Q: The target is holo-ACP synthase from Streptomyces: MTQPLIGVDVVPLSRVRELTAPGAGPLLGRYLSAAELIASRTPDGAADEAGIAGRLAAKEAVFKLFGAVRRPVPWRGIEVLRGPGGRPGVRLSGKGAELARHAGLGPIDVSISHDAGFAIAVAAASTSHDRTASAPPNGAASGRS

The starting antibody Fv, numbered sequentially along each chain, is: VH: EVQLEQSGAELMKPGASVKISCKATGYTFTDYAMEWIKQRPGHSLEWIGEIYPENGITYYNEKVKGKVTFTADASSNTAYMQLSSLTSEDSAVYYCARREMGILYWGQGTTLTVSS VL: DIELTQSPATLSVTPGDSVSLSCRASQSVDTVLHWYQQKSHESPRLLIKYATELESGIPSRFSGSGSGTDFTLSINSVETEDFGVYFCQQSDFRTITFGGGTKLDIK

A model of the two together, with the target as the first chain:
Amino acid sequence: MTQPLIGVDVVPLSRVRELTAPGAGPLLGRYLSAAELIASRTPDGAADEAGIAGRLAAKEAVFKLFGAVRRPVPWRGIEVLRGPGGRPGVRLSGKGAELARHAGLGPIDVSISHDAGFAIAVAAASTSHDRTASAPPNGAASGRS
Amino acid sequence: EVQLEQSGAELMKPGASVKISCKATGYTFTDYAMEWIKQRPGHSLEWIGEIYPENGITYYNEKVKGKVTFTADASSNTAYMQLSSLTSEDSAVYYCARREMGILYWGQGTTLTVSS
Amino acid sequence: DIELTQSPATLSVTPGDSVSLSCRASQSVDTVLHWYQQKSHESPRLLIKYATELESGIPSRFSGSGSGTDFTLSINSVETEDFGVYFCQQSDFRTITFGGGTKLDIK
């Protein structure tokens, strides 16, 4: 049995400007992998603030799919990079992959949109785990995983 | 010179509401998040939440959801925190702080006393 | 949330002593860990940013070290003006957490 999951998050561009300000270079690397840092530059070499905001919102949206509400986000382990056709794709590694496996997640899709002043991201996947039916009205089936 | 000037001490009764202000000078108010922090006597510092004055987006610590409301007025460079339905548990010093690259730069604090 | 645990809770010393204050994070915060001093009836004052960087105007007897989960604030030759409470702080992307503080008392 698979169940659909959705995660949503919003990132203000002013938060990103804080991370990209002069002298803030080490701070951005806490949240973005080397590949993402490279992908987050405009052709002129400037920081792509909207792209960064979108990646960060997507990482938080993906993290919500894990159901790990009391753990910090494994930022660099949830990579958001340009895939086929220019669409955003998710690559999991390290703790990100471990948490996704524990949650029984299938392939993760993301969609990112921008408005003036912020980015919004939606993440979706199916899980093989029954996260919403653990307390049925007539009692629980015993011995199930 | 960067300064955060908070409104004065408040003595309130249970059940009332109070609004604490934090006026910013010496920097571009809308470029930085404003944080709010609670410190009860004999307790550690507790992060309450933040506001991004540029667009009014707010984030609250789950422990205070429904208790506090943040606003910001860019024309006066002032952030506000309103606390509602006051109880003795709300008695504390409340700080505003400008966040810059994860670092906090603090106002002088506002003492709130809630007593019956 | 990332939990910050400070030790010791209280440290009694004589002026001129050198001391080390500990802050341990429940998960890695890389080097994004800051130290503040709070004297009685005052707001916290920034001492050290990013684990090791001394804030402008802070005496050089203060220093910070560590990365990942274990961090130390050192005071070489404590002066009477140094007594107070010391807090560590980290910022996750959304949340800010503080250590419980170490009170530095005169012996």
């Amino acid at each position: 049995m698979t169940q659909p999951l959705i995660g949503v998050d919003v990132v203000p561009l002013s938060r990103v400007r804080e991370l990209t300000a002069p002298g803030a270079g080490p701070l951005l690397g806490r949240y973005l992998s080397a590949a993402e840092l490279i992908a987050s530059r405009t052709p002129d070499g400037a920081a792509d603030e909207a792209g960064i905001a979108g990646r960060l919102a997507a990482k938080e949206a993906v993290f919500k799919l894990f159901g790990a509400v009391r753990r910090p986000v494994p930022w660099r382990g949830i990579e958001v990079l340009r895939g086929p056709g220019g669409r955003p794709g998710v690559r999991l590694s390290g703790k990100g992959a471990e948490l996704a496996r524990h949650a029984g997640l299938g392939p993760i899709d993301v969609s990112i949109s921008h408005d003036a002043g912020f980015a919004i991201a939606v993440a979706a996947a199916s899980t093989s785990h029954d996260r919403t039916a653990s307390a049925p009205p007539n009692g629980a089936a015993s011995g199930r995983s | 010179e960067v300064q955060l000037e908070q409104s004065g001490a408040e003595l309130m009764k249970p059940g009332a509401s109070v609004k604490i202000s934090c006026k910013a000078t010496g920097y571009t108010f809308t470029d930085y998040a404003m944080e709010w922090i609670k410190q009860r006597p004999g307790h550690s510092l507790e992060w309450i939440g933040e506001i991004y004055p540029e667009n009014g987006i707010t984030y609250y610590n789950e422990k205070v959801k429904g208790k506090v409301t943040f606003t910001a007025d860019a024309s006066s460079n002032t952030a506000y925190m309103q606390l509602s339905s006051l109880t003795s548990e709300d008695s504390a010093v409340y700080y505003c702080a400008r966040r810059e690259m994860g670092i906090l730069y603090w106002g002088q604090g506002t003492t709130l006393t809630v007593s019956s | 949330d990332i939990e910050l645990t400070q030790s010791p809770a209280t440290l009694s010393v004589t002026p001129g002593d050198s001391v080390s204050l500990s802050c341990r994070a429940s998960q890695s915060v890389d080097t994004v860990l800051h130290w503040y001093q709070q004297k009685s009836h005052e707001s916290p004052r920034l001492l050290i940013k990013y684990a090791t960087e001394l804030e402008s105007g802070i005496p050089s007897r203060f220093s910070g070290s560590g990365s990942g989960t274990d961090f130390t604030l050192s005071i070489n030759s404590v002066e009477t003006e140094d007594f107070g409470v010391y807090f560590c702080q980290q910022s996750d992307f959304r949340t800010i957490t503080f250590g419980g503080g170490t009170k530095l008392d005169i012996k």

All structures and binding effects here are computed predictions, not experimental measurements.

What happens with VH Y52G + VL D30Q?

A: The modelled interaction gets much weaker. VH Tyr52, in CDR-H2, rests against the target's Pro12 and Arg15, while VL Asp30, in CDR-L1, only grazes the target's Arg30. The mutant has no reliable placement, so its contacts are unknown. Losing the aromatic ring is a plausible cause, though a charge goes too.

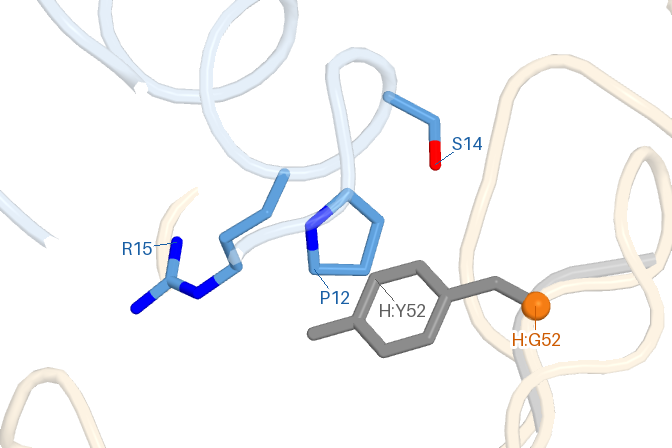
VH Y52G is overlaid on the earlier pose near the target's Pro12, Ser14 and Arg15, with the old side chain gray, the new orange and target residues blue. Only one of the repeated predictions is pictured each time, with dashes for its possible hydrogen bonds; the text follows the consensus of the predictions, so the two can differ.

Q: And VH I57N + VL F93I?

A: Again the modelled interaction is far weaker, with no dependable pose. VH Ile57 covers the target's strand residues Pro12 and Phe118, a nonpolar patch ill suited to asparagine. VL Phe93, in CDR-L3, nestles among the target's Val11, Arg15, Leu19, Tyr31, Leu56, Glu60 and Trp75, a pocket isoleucine may fill poorly. Either loss could matter.

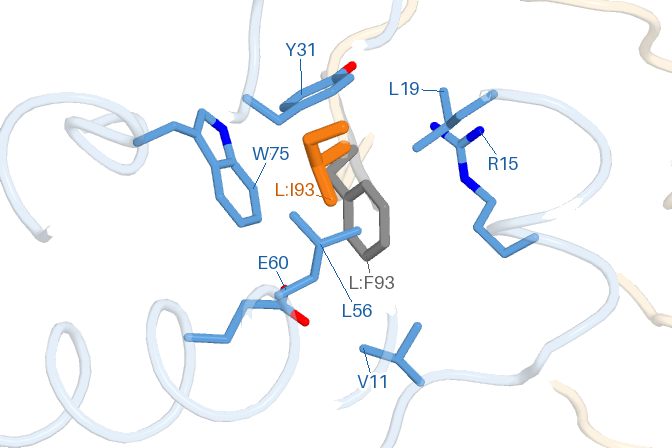
VL F93I is overlaid on the earlier pose among the target's Val11, Arg15, Tyr31, Leu56 and Trp75.

Q: What about VH G102S + VL V32T?

A: These weaken the modelled interaction greatly, leaving the pose uncertain. The backbone of VH Gly102, in CDR-H3, hydrogen-bonds to the target's Glu18, and a side chain might disturb that geometry. VL Val32 lies against the target's helical Leu27 and Arg30, where threonine would replace a methyl with a hydroxyl.

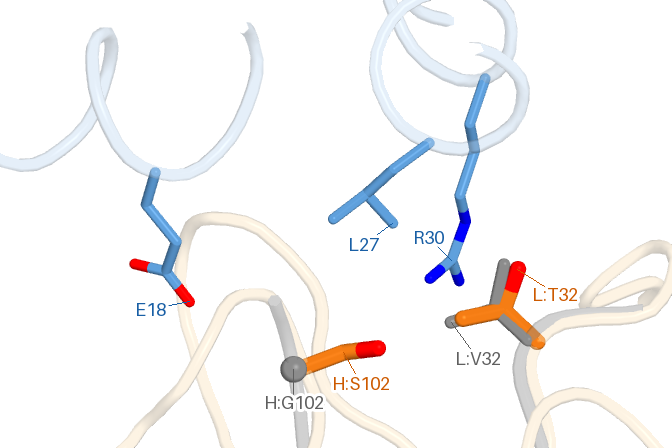
VL V32T and VH G102S are overlaid on the earlier pose beside the target's Glu18, Leu27 and Arg30.

Q: How does VH E100Q + VL Q27W fare?

A: The modelled interaction becomes much stronger, and this mutant is now the incumbent. VH position 100 only brushes the target's Glu18 before and after, but glutamine may relieve repulsion between the acids. VL position 27, in CDR-L1, keeps its contact with the target's loop residue Pro72, now offering a broad ring suited to stacking on proline. The gain cannot be divided between them.

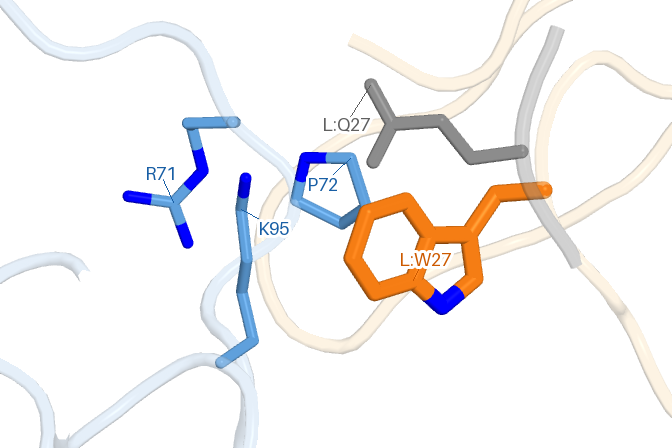
VL Q27W is shown with the target's Arg71, Pro72 and Lys95.

Q: From there, what does VL W27F + F93Y do?

A: It makes the modelled interaction much weaker. VL Phe27 still meets the target's Pro72. VL Tyr93 stays in the pocket but loses the target's Val11 and Leu19, along with a backbone hydrogen bond to Tyr31. The added hydroxyl may fit badly there, although the smaller ring at VL 27 could contribute.

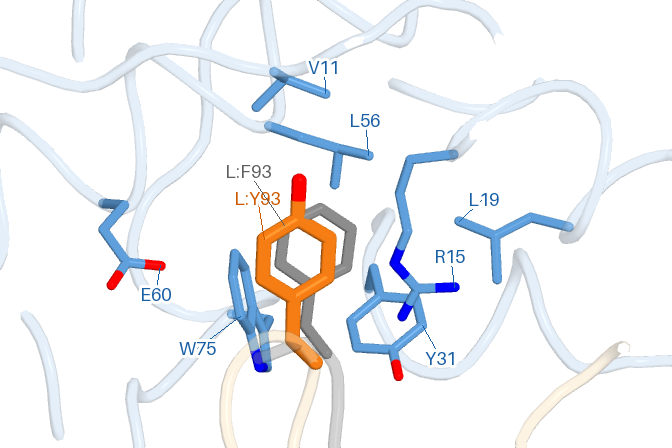
VL F93Y is shown among the target's Val11, Arg15, Leu19, Tyr31 and Trp75.

Q: And VH T58L + VL F93Y?

A: A far weaker modelled interaction results, without a trustworthy pose. VH Thr58, in CDR-H2, has no consistent target contact, whereas VL Phe93 fills the pocket. Both mutants with VL Tyr93 fare badly, which casts suspicion on the hydroxyl without isolating it.

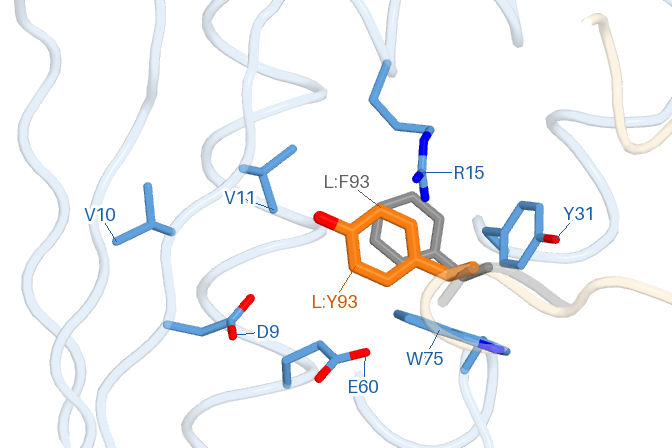
VL F93Y is shown near the target's Val10, Val11, Arg15, Tyr31 and Trp75.

Q: What comes of VH M101N + VL R94D?

A: The modelled interaction weakens. VH Asn101 keeps the backbone hydrogen bond to the target's Glu18 and adds a bond to the Pro22 backbone, but loses methionine's contacts with Gly23 and Leu27. VL Arg94 forms salt bridges with the target's Asp9 and Glu60; aspartate gives up both and puts a negative charge near Glu60, which is probably costly.

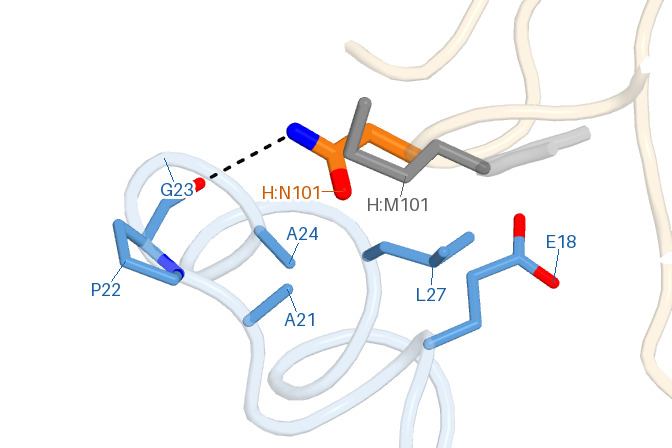
VH M101N is shown beside the target's Glu18, Pro22, Gly23, Ala24 and Leu27.

Q: How about VH I57A + VL V32I?

A: This pair also yields a weaker modelled interaction. VH Ala57 still touches the target's Pro12 but no longer reaches Phe118, and neighbouring CDR-H2 residues exchange contacts at Val10, Pro12 and Gly117 for ones at Ser14 and Arg15. VL Ile32 adds the target's Pro26 to Leu27 and Arg30, yet the extra contact does not rescue the mutant.

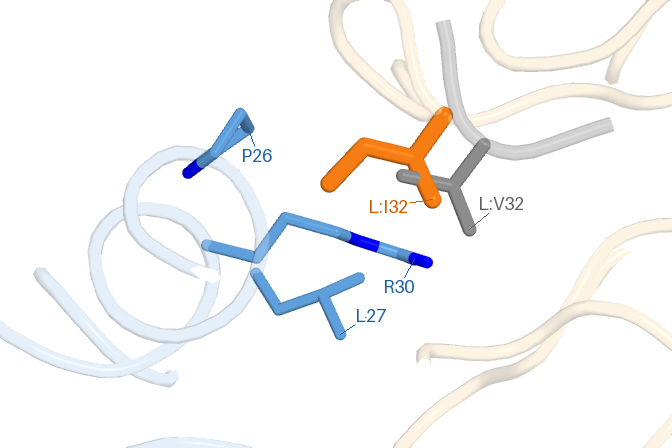
VL V32I is shown against the target's Pro26, Leu27 and Arg30.

Q: What does VL S91Y do alone?

A: It strengthens the modelled interaction and is carried into the incumbent. This CDR-L3 position already hydrogen-bonds through its backbone to the target's Arg30, and with tyrosine it bonds to Tyr31 too. CDR-H2 also shifts from the target's Val10, Pro12 and Gly117 toward Ser14 and Arg15. The substitution earns the credit, perhaps because the ring steadies its loop; a similar CDR-H2 shift appears in the previous, weaker mutant, so that shift alone is an unlikely explanation.

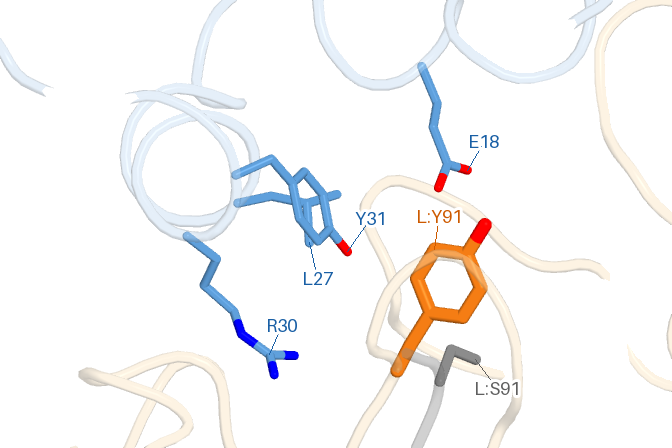
VL S91Y is shown near the target's Glu18, Leu27, Arg30 and Tyr31.

Q: And VH Y52L + VL R94W?

A: The modelled interaction is about unchanged, so the incumbent stays. VH Leu52 keeps the target's Arg15 but loses Ser14. VL Arg94, which in this incumbent leans on the target's Val73 and Trp75, gives way to a tryptophan that contacts Arg15, Glu60, Arg71 and Trp75 and hydrogen-bonds to Arg15 and Glu60. Gains and losses may cancel, or both substitutions may be neutral.

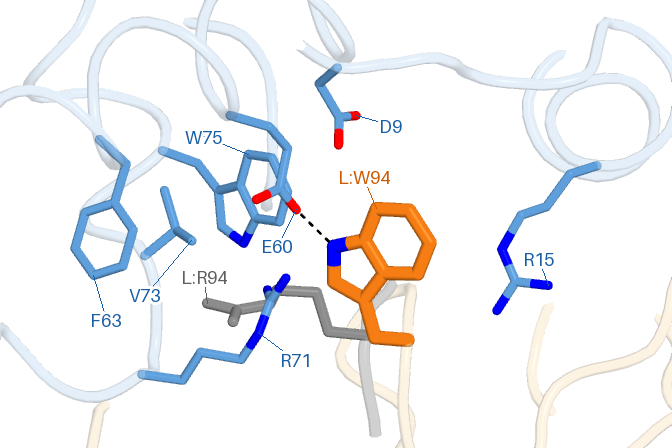
VL R94W is shown among the target's Arg15, Glu60, Arg71, Val73 and Trp75.

Q: What follows from VH M101L + VL S28N?

A: The modelled interaction gets stronger, and both substitutions join the incumbent. VH Leu101 preserves methionine's contacts with the target's Gly23 and Ala24 and the backbone bond to Glu18, while VH Gly102 recovers its own bond to Glu18. VL Asn28 skims the target's Arg30, as serine does, and now Arg76 too. Less flexible leucine may steady CDR-H3, but these small changes do not settle the cause.

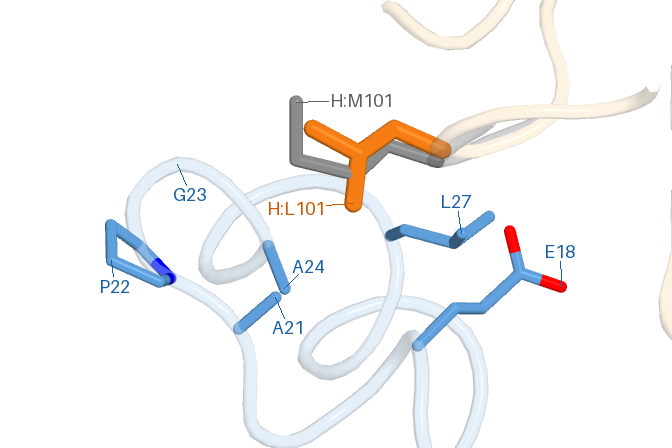
VH M101L is shown beside the target's Glu18, Gly23, Ala24 and Leu27.

Q: What about VH L101P + VL D92A?

A: The modelled interaction turns far weaker, and no pose is convincing. Proline lacks the backbone NH with which VH Leu101 presumably bonds to the target's Glu18. VL Asp92 has only glancing contact with the target's Arg30, Tyr31 and Trp75, but could help shape CDR-L3.

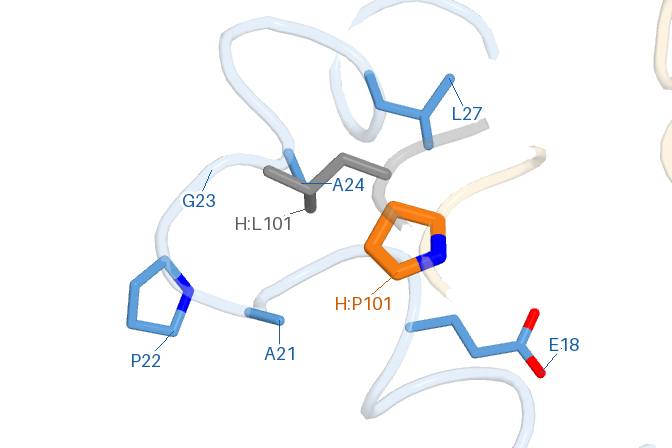
VH L101P is shown near the target's Glu18, Pro22, Gly23 and Ala24.

Q: And VH L101I + VL W27R?

A: Here the modelled interaction weakens sharply. VH Ile101 retains leucine's contacts and also presses against the target's Glu18. VL Trp27 spans the target's Pro72, Pro74 and Lys95, whereas arginine keeps only Pro72 and brings a positive charge close to Arg71. That makes the VL substitution the likelier cause.

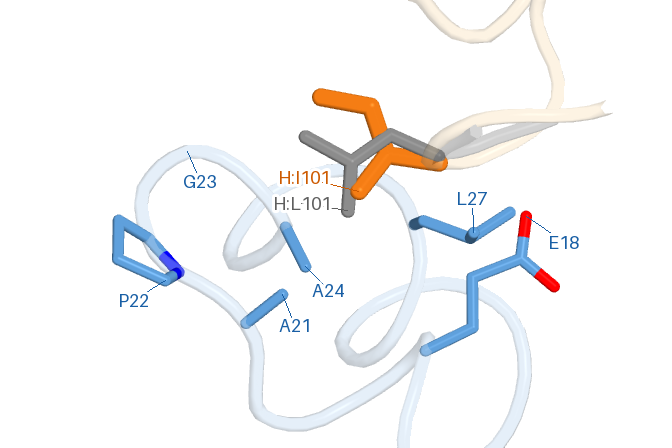
VH L101I is shown with the target's Glu18, Gly23, Ala24 and Leu27.

Q: How does VL W27Q + V32I turn out?

A: The modelled interaction is much weaker. VL Gln27 touches the target's Pro72 but loses Pro74 and Lys95, again suggesting that the large ring matters. VL Ile32 meets the target's Leu27 and Arg30 just as valine does, though nearby VL Asp30 and Tyr50 lose their contacts with Arg30 and Pro26, respectively, so it may share the blame.

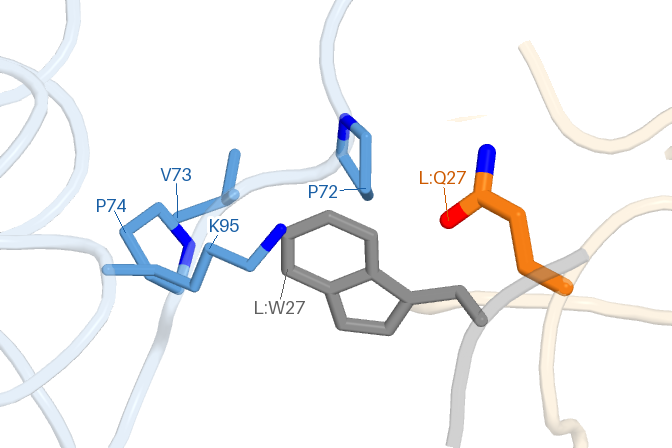
VL W27Q is shown beside the target's Pro72, Val73, Pro74 and Lys95.

Q: What happens with VH Y52H + VL V32L?

A: They weaken the modelled interaction. VH His52 holds the target's Arg15 but not Ser14. VL Leu32 additionally reaches the target's Pro26, while VL Gln90 and Tyr91 lose their hydrogen bonds to Arg30, only partly offset by a new one from VL Asn28. Extra bulk may disturb the fit along this helix.

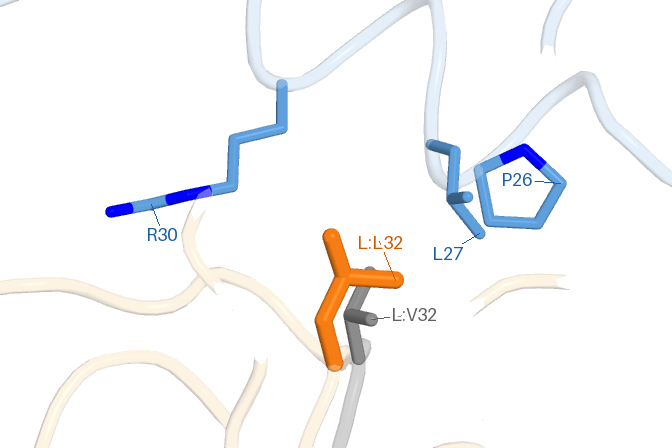
VL V32L is shown against the target's Pro26, Leu27 and Arg30.

Q: Which design is best overall?

A: The incumbent carrying VH E100Q + M101L and VL Q27W + S28N + S91Y has a confidently predicted interface and a much stronger modelled interaction than the start. Its sequence is: VH: EVQLEQSGAELMKPGASVKISCKATGYTFTDYAMEWIKQRPGHSLEWIGEIYPENGITYYNEKVKGKVTFTADASSNTAYMQLSSLTSEDSAVYYCARRQLGILYWGQGTTLTVSS VL: DIELTQSPATLSVTPGDSVSLSCRASWNVDTVLHWYQQKSHESPRLLIKYATELESGIPSRFSGSGSGTDFTLSINSVETEDFGVYFCQQYDFRTITFGGGTKLDIK

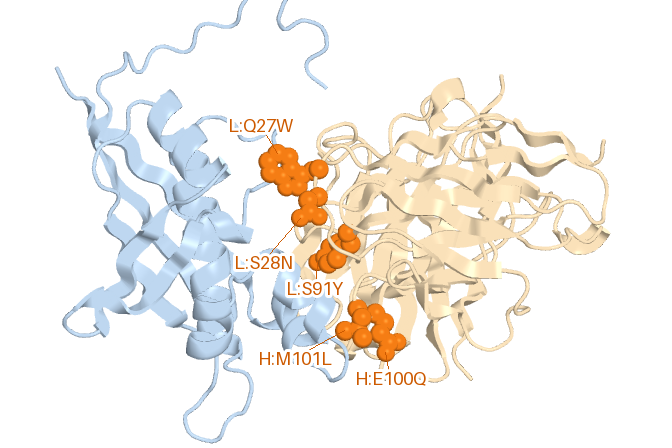
The final complex has the target in pale blue, the binder in pale orange and the side chains that differ from the start as orange spheres.

Q: What does this target want from a binder?

A: The predictions favor phenylalanine at VL 93 in the pocket lined by the target's Val11, Arg15, Tyr31, Leu56 and Trp75, and tryptophan at VL 27 across its Pro72, Pro74 and Lys95. Tyrosine at VL 91 is the only gain shown in isolation. Compact valine suits VL 32 against the target's Leu27, and arginine, or possibly tryptophan, suits VL 94 near its Glu60.

On VH, they favor neutral Gln100, then Leu101 and Gly102 presenting their backbones to the target's Glu18. Ile57 covers the target's Pro12 and Phe118, and Tyr52, or perhaps leucine, meets its Arg15.

They disfavor tyrosine or isoleucine at VL 93, smaller or positive side chains at VL 27, an acid at VL 94, larger or polar residues at VL 32, glycine at VH 52, small or polar residues at VH 57 and proline at VH 101. These warnings all come from paired substitutions, so each remains an inference.